# Side-chain swaps in a nanobody against a NUDIX hydrolase

The target is a NUDIX hydrolase from Chloroflexota.

Target sequence: MPGPNLPADPGPPAAADIPPPDDPRPWQTLSTRQAFRNRWVGVALDQVHLPTGAVYEYTRLEPAGVGVGVVGFNAAGQVLLEREYRHGVGQVIWQLPGGLASPEEDLQAAGLRELLEETGYAPRAVTGETVRYLGAVWDNPALGPGQSHLFAAWDLVPVDRPRRDPAELVTLHWRSPGWLQEAVRRGEIQDRVVVAAVAYCMLNGWI

Starting nanobody, numbered sequentially: DVQLVESGGGLVQPGGSLRLSCAASESSISGFFMAWYRQGPGEQRELVAVIDPKGDTWYADSVKGRFTISRDNAKNMVYLLMSNLRPEDTAVYYCNRYMQEPWGQGTQVTVSS

Computed backbone of the complex, before any changes:
């Protein structure tokens, strides 16, 4: 069953909010240098001029690309999740299928491609009722502009996949939306992409 | 901006075979996941098969074992070999980059007794 009672497009937010009269001012970047880069991340050091007159060196991360993630449902309404060891936090965590979009790749297509590659599932049909954009979150705006874009997909079906890599380090799990909401509520899932996807789905009445 | 033209459809008896072709132009497809979709009368367009740049393939359960997707990156071509065709395979077949637009006109496959 596709997501129950998919709501009408909620429409854009109000065209503009008037900022408070004492709203903070953006800083001025005076110069930038690259302190580090590999295929995953860059580190830039900005000399910035604060409105107070102070000059600071600000450390900024440059992401490898734009993130995508998919909260996917089968016909029974279960959500597809992954278990994976994430060295950055030193733990096996719950996460959504996802990855990075290629530079010229449509973000929805990138999300569904990552879903297919990692899980062997795809929506049975491609329609505005079976795949919907949820929204985006900044990965860590204190350090950089990285974002993750989230999609919901319904009526996921298995698609026959190639022979799996023997070093596959991800396991797949179907869980009820109720289980997922409770795991988030209790803090058992702390991955921001999962938490945000749950929030968007609840706000739209889909779970 | 890639242009995709499907061909090779036709009328065939149950149990027969057809080979569909997808010619890409204006841009290379070599780095993309490519797919075949189909849309039967009164039905939604649905995924049939996917092939990645390295030649790994995925198939919908309804065609597994009967259809074969392949590609020739040097010729900028994607193919769908359909064997043991059934009346329920009757549809317009479309080729595209996986889950992307725009769609071509497709090629009609009709399987009838």
């Amino acid at each position: 069953m596709p997501g129950p009672n998919l709501p009408a497009d909620p429409g854009p937010p109000a065209a503009a909010d008037i900022p408070p009269p004492d709203d903070p001012r953006p800083w001025q970047t005076l110069s930038t240098r690259q302190a580090f880069r590999n295929r995953w991340v860059g580190v830039a050091l900005d000399q910035v001029h604060l409105p107070t007159g102070a000059v600071y060196e600000y450390t900024r991360l440059e992401p490898a690309g734009v993130g995508v993630g998919v909260v996917g449902f089968n016909a029974a309404g279960q959500v597809l999740l992954e278990r994976e060891y994430r060295h950055g936090v030193g733990q096996v965590i719950w996460q959504l299928p996802g990855g990075l979009a290629s530079p010229e790749e449509d973000l929805q297509a990138a999300g569904l491609r990552e879903l297919l590659e990692e899980t062997g599932y795809a929506p049975r049909a491609v329609t505005g009722e079976t795949v919907r954009y949820l929204g985006a979150v900044w990965d860590n705006p204190a350090l950089g502009p990285g974002q993750s874009h989230l999609f919901a997909a319904w009526d996921l079906v298995p698609v026959d996949r190639p022979r799996r890599d023997p070093a596959e380090l991800v396991t797949l799990h179907w869980r009820s939306p109720g289980w997922l909401q409770e795991a988030v509520r209790r803090g058992e899932i702390q991955d921001r992409v999962v938490v945000a996807a749950v929030a968007y789905c609840m706000l739209n009445g889909w779970i | 901006d890639v242009q995709l033209v499907e061909s090779g459809g036709g009328l065939v008896q149950p149990g027969g075979s057809l080979r569909l072709s997808c010619a890409a132009s204006e841009s290379s497809i070599s780095g993309f996941f490519m797919a075949w979709y189909r849309q039967g009368p009164g039905e939604q367009r649905e995924l049939v098969a996917v092939i990645d740049p390295k030649g790994d393939t995925w198939y919908a359960d309804s065609v597994k074992g009967r259809f074969t997707i392949s590609r020739d990156n040097a010729k900028n071509m994607v193919y769908l070999l359909m064997s043991n065709l059934r009346p329920e395979d009757t549809a317009v077949y479309y080729c595209n980059r996986y889950m992307q637009e725009p769609w071509g006109q497709g090629t009609q496959v009709t399987v009838s007794s």

Every structure and binding effect described here is computed, not measured.

## 1. W58→R/Q100→K

In the starting design, the first parent, CDR2 residue W58 rests on target L116 and D160, and CDR3 residue Q100 on target A109. The mutant is predicted to bind far more weakly. It has no reliable pose, perhaps because arginine covers the nonpolar L116 poorly, though either new positive charge could contribute.

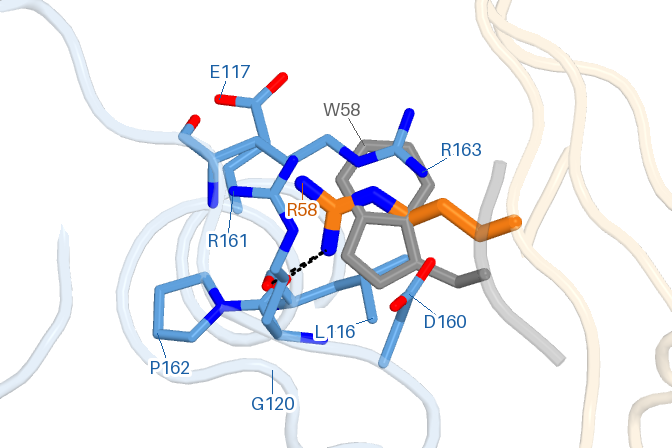
W58→R near target L116 and D160, with the old side chain gray, the new one orange and target residues blue. Dashes in these pictures mark polar contacts in a single prediction; the text counts only contacts that most of the models share.

## 2. F33→D/W58→F

F33 in CDR1 lies against target R113 and E117, and W58 against target L116 and D160. Much weaker binding is predicted. The nanobody cannot be placed with confidence; aspartate removes a ring and may be repelled by E117, so phenylalanine at 58 is not necessarily at fault.

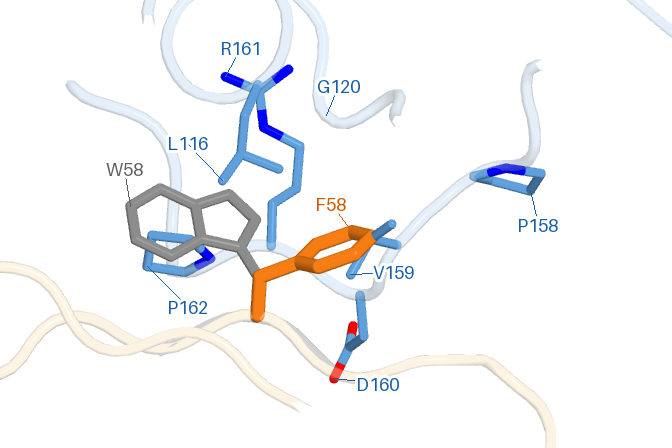
W58→F overlaid on the parent's pose, near target L116 and D160.

## 3. V50→A/T57→S

In CDR2, V50 contacts target L116, while T57 grazes target D160. This pair is predicted to bind more weakly. S57 gains a backbone hydrogen bond to target R163, but A50 hardly reaches L116, suggesting that the lost nonpolar packing outweighs the new bond.

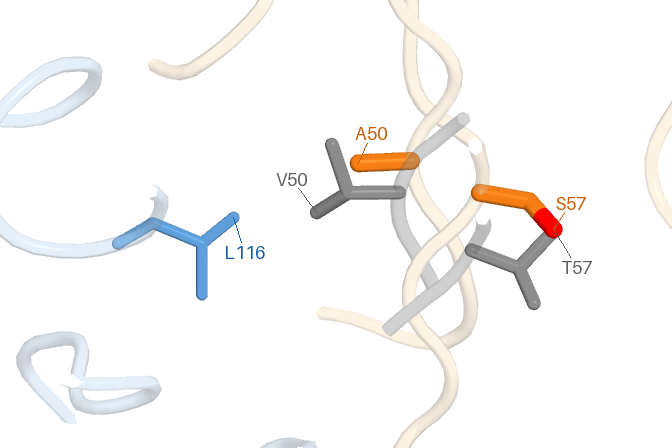
V50→A/T57→S with target L116.

## 4. W58→H/Q100→D

The parent's W58 covers target L116 and D160, and its Q100 meets target A109. Predicted binding weakens sharply. No dependable pose emerges, possibly because the smaller, more polar histidine shields L116 less well.

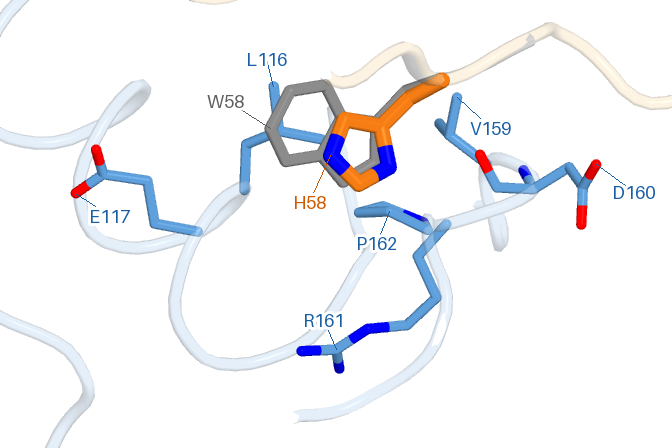
W58→H overlaid on the parent's pose, beside target L116 and D160.

## 5. T57→A/W58→Y

T57 only brushes target D160, while W58 sits against it and target L116. The mutant is predicted to bind more tightly and becomes the parent. Y58 keeps L116 and trades D160 for target V159, R161 and P162, while A57 makes only light contact. Tyrosine may fit better between the target's helix and loop, although neither swap is tested alone.

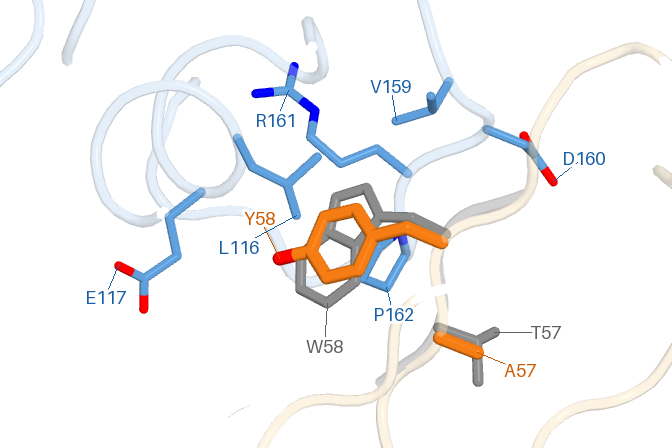
T57→A/W58→Y with target L116 and V159 to P162.

## 6. D56→Q/Q100→N

D56 in CDR2 touches target P162, and Q100 now meets target D106 and A109. The prediction is for far weaker binding. With no trustworthy pose, the contacts do not explain why these modest polar swaps cost so much.

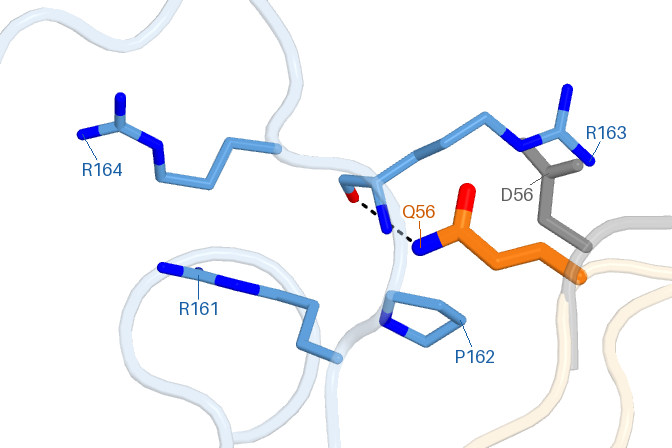
D56→Q beside target R161 to R164.

## 7. Y58→N/Y59→W

Y58 spans target L116, V159, R161 and P162, and its CDR2 neighbor Y59 shares a backbone hydrogen bond with target D160. This mutant is predicted to bind much more weakly. Its placement is uncertain; asparagine is probably too small to bridge helix and loop, and the bulky tryptophan may add strain.

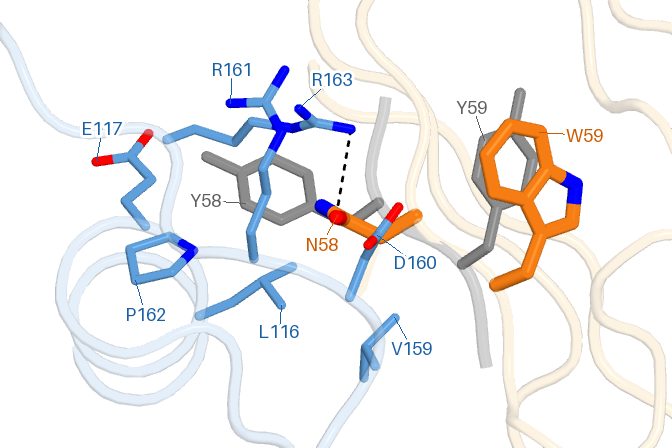
Y58→N/Y59→W near target L116, D160 and P162.

## 8. F33→R/Q100→L

F33 leans on target R113 and E117, and Q100 on target D106 and A109. Binding is predicted to be far weaker. No convincing complex forms in the model. Arginine may be repelled by R113, and leucine offers no polar partner for D106.

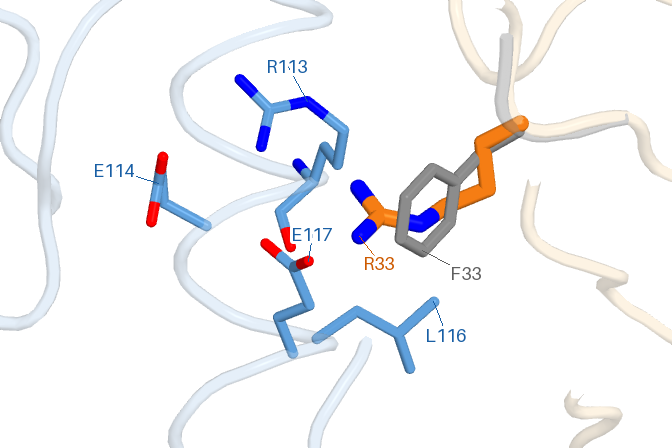
F33→R overlaid on the parent's pose, near target R113 and E117.

## 9. R97→Q/Y98→F

In CDR3, R97 has no lasting target contact, whereas Y98 lies on target L112, R113 and L116. The mutant is predicted to bind more weakly. F98 touches the same residues and Q97 still has no steady partner, so the contacts leave the loss unexplained. The tyrosine hydroxyl may matter, or R97 may support the loop's shape.

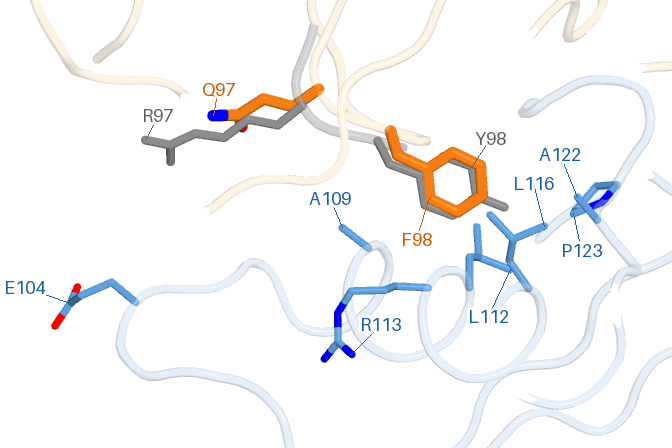
R97→Q/Y98→F with target L112, R113 and L116.

## 10. F33→I/Y59→L

F33 contacts target R113 and E117, while Y59 bonds through its backbone to target D160. Predicted binding is much weaker than the parent's. L59 preserves that bond, but I33 retains only R113, suggesting that a branched side chain covers this helix less well than a flat ring.

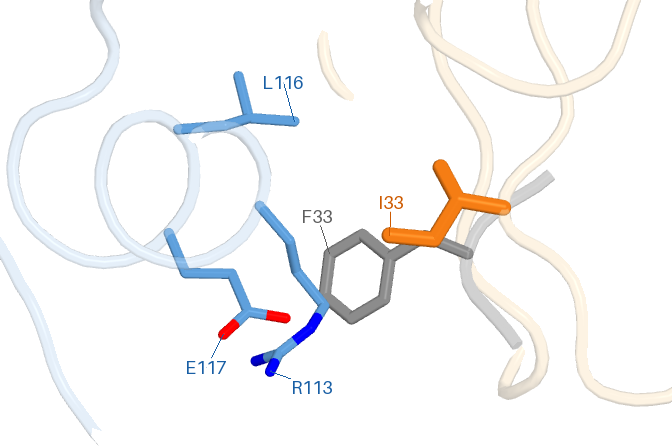
F33→I beside target R113, L116 and E117.

## 11. A57→D/Y98→D

A57 skims target D160, R161 and P162, and Y98 covers target L112, R113 and L116. The double aspartate mutant is predicted to bind far more weakly. It lacks a reliable pose, plausibly because one charge replaces a ring against two leucines and the other sits near the acidic D160.

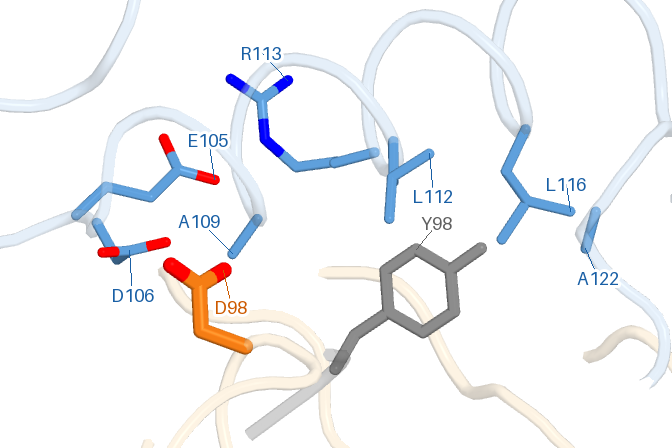
Y98→D overlaid on the parent's pose, near target L112, R113 and L116.

## 12. F32→I/D56→N

F32 in CDR1 makes no consistent target contact, and D56 rests on target P162. A large loss of affinity is predicted. N56 moves to target R163, which also gains a backbone hydrogen bond from A57. Y58 exchanges target R161 and P162 for D160 and R163, and Y59 loses its backbone bond to D160. CDR2 appears to slip along the target loop, and either swap could be the cause.

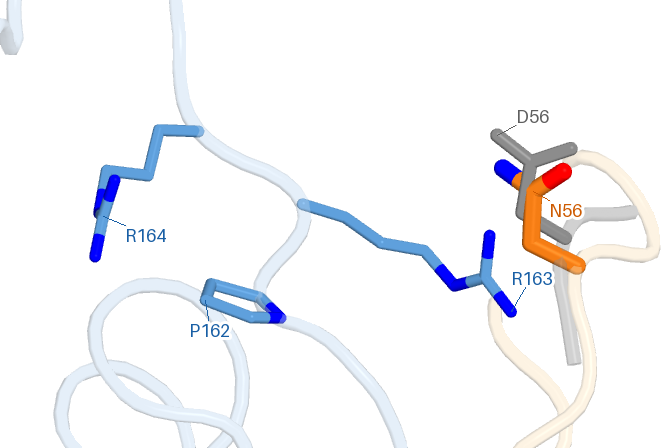
D56→N with target P162, R163 and R164.

## 13. F33→D/Q100→E

The parent sets F33 against target R113 and E117, and Q100 against target D106 and A109. The mutant is predicted to bind much more weakly. Its pose is unresolved, as with the earlier D33 mutant, which is consistent with a need for the ring at 33.

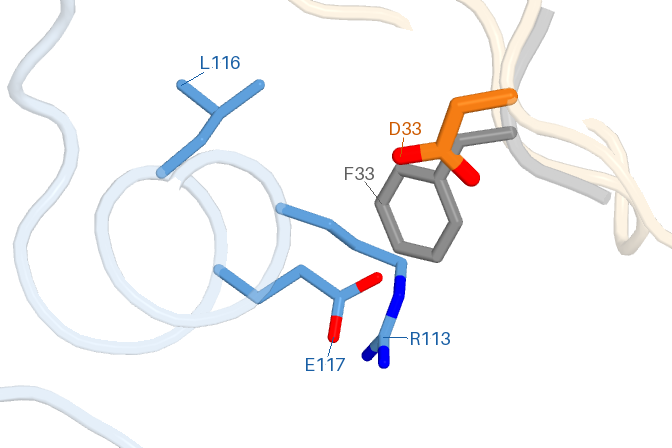
F33→D near target R113, L116 and E117.

## 14. Y59→R/Q100→E

Y59 holds target D160 backbone to backbone, and Q100 touches target D106 and A109. Tighter binding is predicted, and this mutant becomes the parent. R59 keeps the backbone bond and adds a salt bridge to D160, while E100 keeps the glutamine's contacts. The new charge pair is a likely, though not isolated, source of the gain. Since E100 is tolerated here, D33 probably caused the preceding loss.

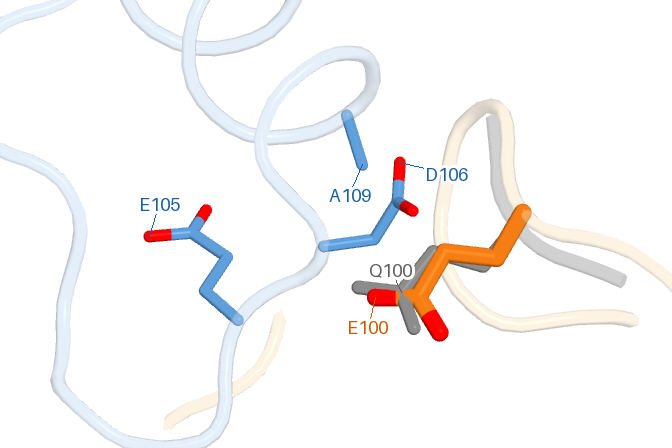
Q100→E beside target E105, D106 and A109.

## 15. Y58→L/Y98→L

Both tyrosines touch target L116; Y58 also reaches target V159, R161 and P162, and Y98 target L112 and R113. With two leucines, the nanobody is predicted to bind far more weakly. No credible pose is found, suggesting that hydrophobicity alone cannot replace the reach and flat faces of both rings.

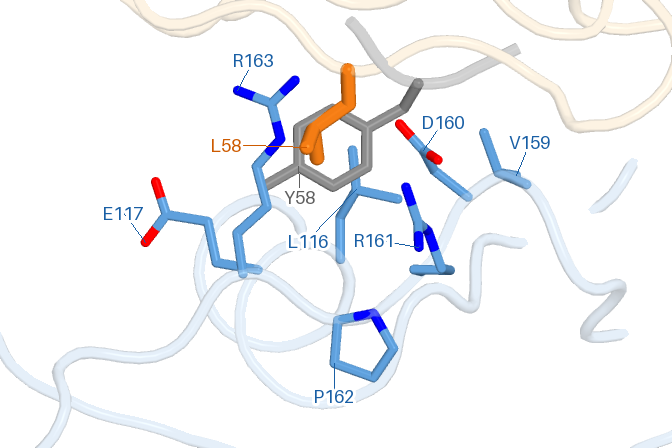
Y58→L with target L116 and V159 to R163.

## 16. F33→N/Y58→L

F33 now contacts target R113, L116 and E117, while Y58 links L116 to the target loop around P162. Predicted affinity falls steeply. The binding geometry is uncertain, probably because two rings around L116 give way to smaller side chains.

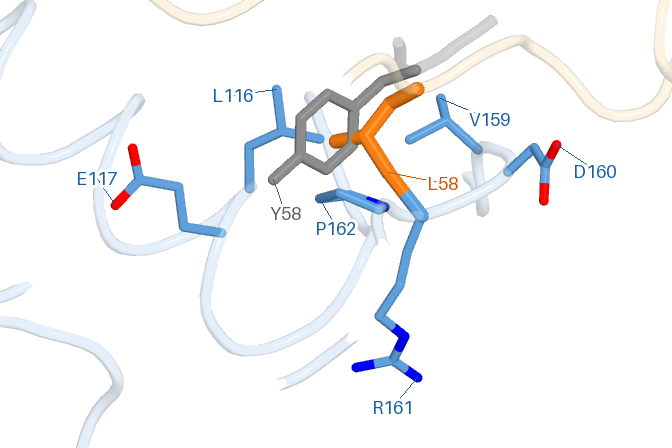
Y58→L near target L116, E117 and P162.

## 17. D56→E/M99→F

D56 touches target P162, and M99 in CDR3 lies among target A109, L112, P123 and V126. The mutant is predicted to bind more tightly, and both swaps are kept. E56 retains its charge and the P162 contact, while F99 gives up only A109. Framework residue E46 also gains a salt bridge to target R124. A rigid ring may fill the nonpolar patch better than methionine, but the two swaps' effects cannot be separated.

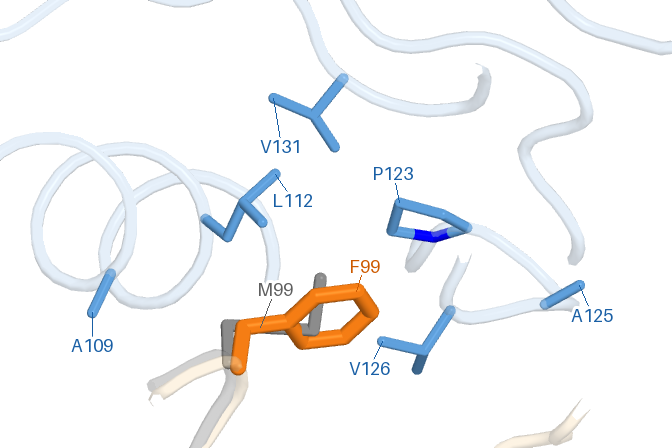
M99→F among target A109, L112, P123 and V126.

## The final design and what the target favors

The best design carries D56→E/T57→A/W58→Y/Y59→R/M99→F/Q100→E. It is predicted to bind far more tightly than the starting nanobody, with a confidently modelled interface.

Final sequence: DVQLVESGGGLVQPGGSLRLSCAASESSISGFFMAWYRQGPGEQRELVAVIDPKGEAYRADSVKGRFTISRDNAKNMVYLLMSNLRPEDTAVYYCNRYFEEPWGQGTQVTVSS

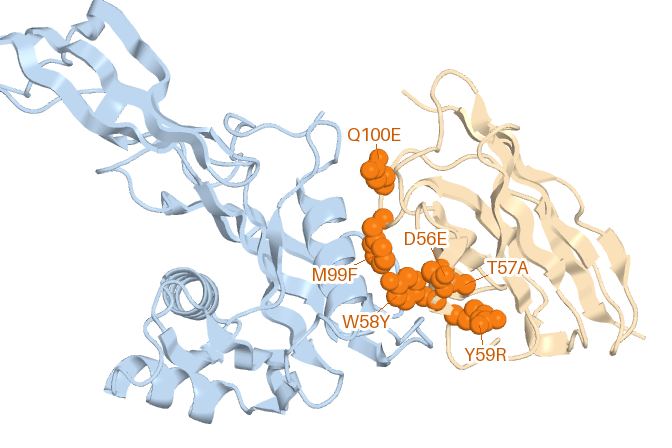
The final complex, with the target pale blue, the nanobody pale orange and side chains that differ from the start as orange spheres.

The predictions favor aromatic cover of the target helix around L112, R113 and L116. Nanobody F33, Y58 and Y98 supply it, supported by the nonpolar V50, and F99 extends it toward target P123 and V126. Along the target loop from V159 to P162, the favored combination is an acidic residue at 56, a small alanine at 57, tyrosine at 58, and arginine at 59 to pair with target D160. Glutamine or glutamate is tolerated at 100.

The unchanged framework also contributes in the model. Nanobody Y37 and W103 contact target V126, R45 and L47 form backbone hydrogen bonds with target V126 and R124 respectively, and E46 pairs with R124.

The predictions disfavor replacing the rings at 33, 58 or 98 with charged, small polar or aliphatic side chains. Mutants that shrink V50, neutralize position 56 or carry R97→Q/Y98→F are also predicted to bind more weakly. Because all swaps come in pairs, each single-position preference remains an inference.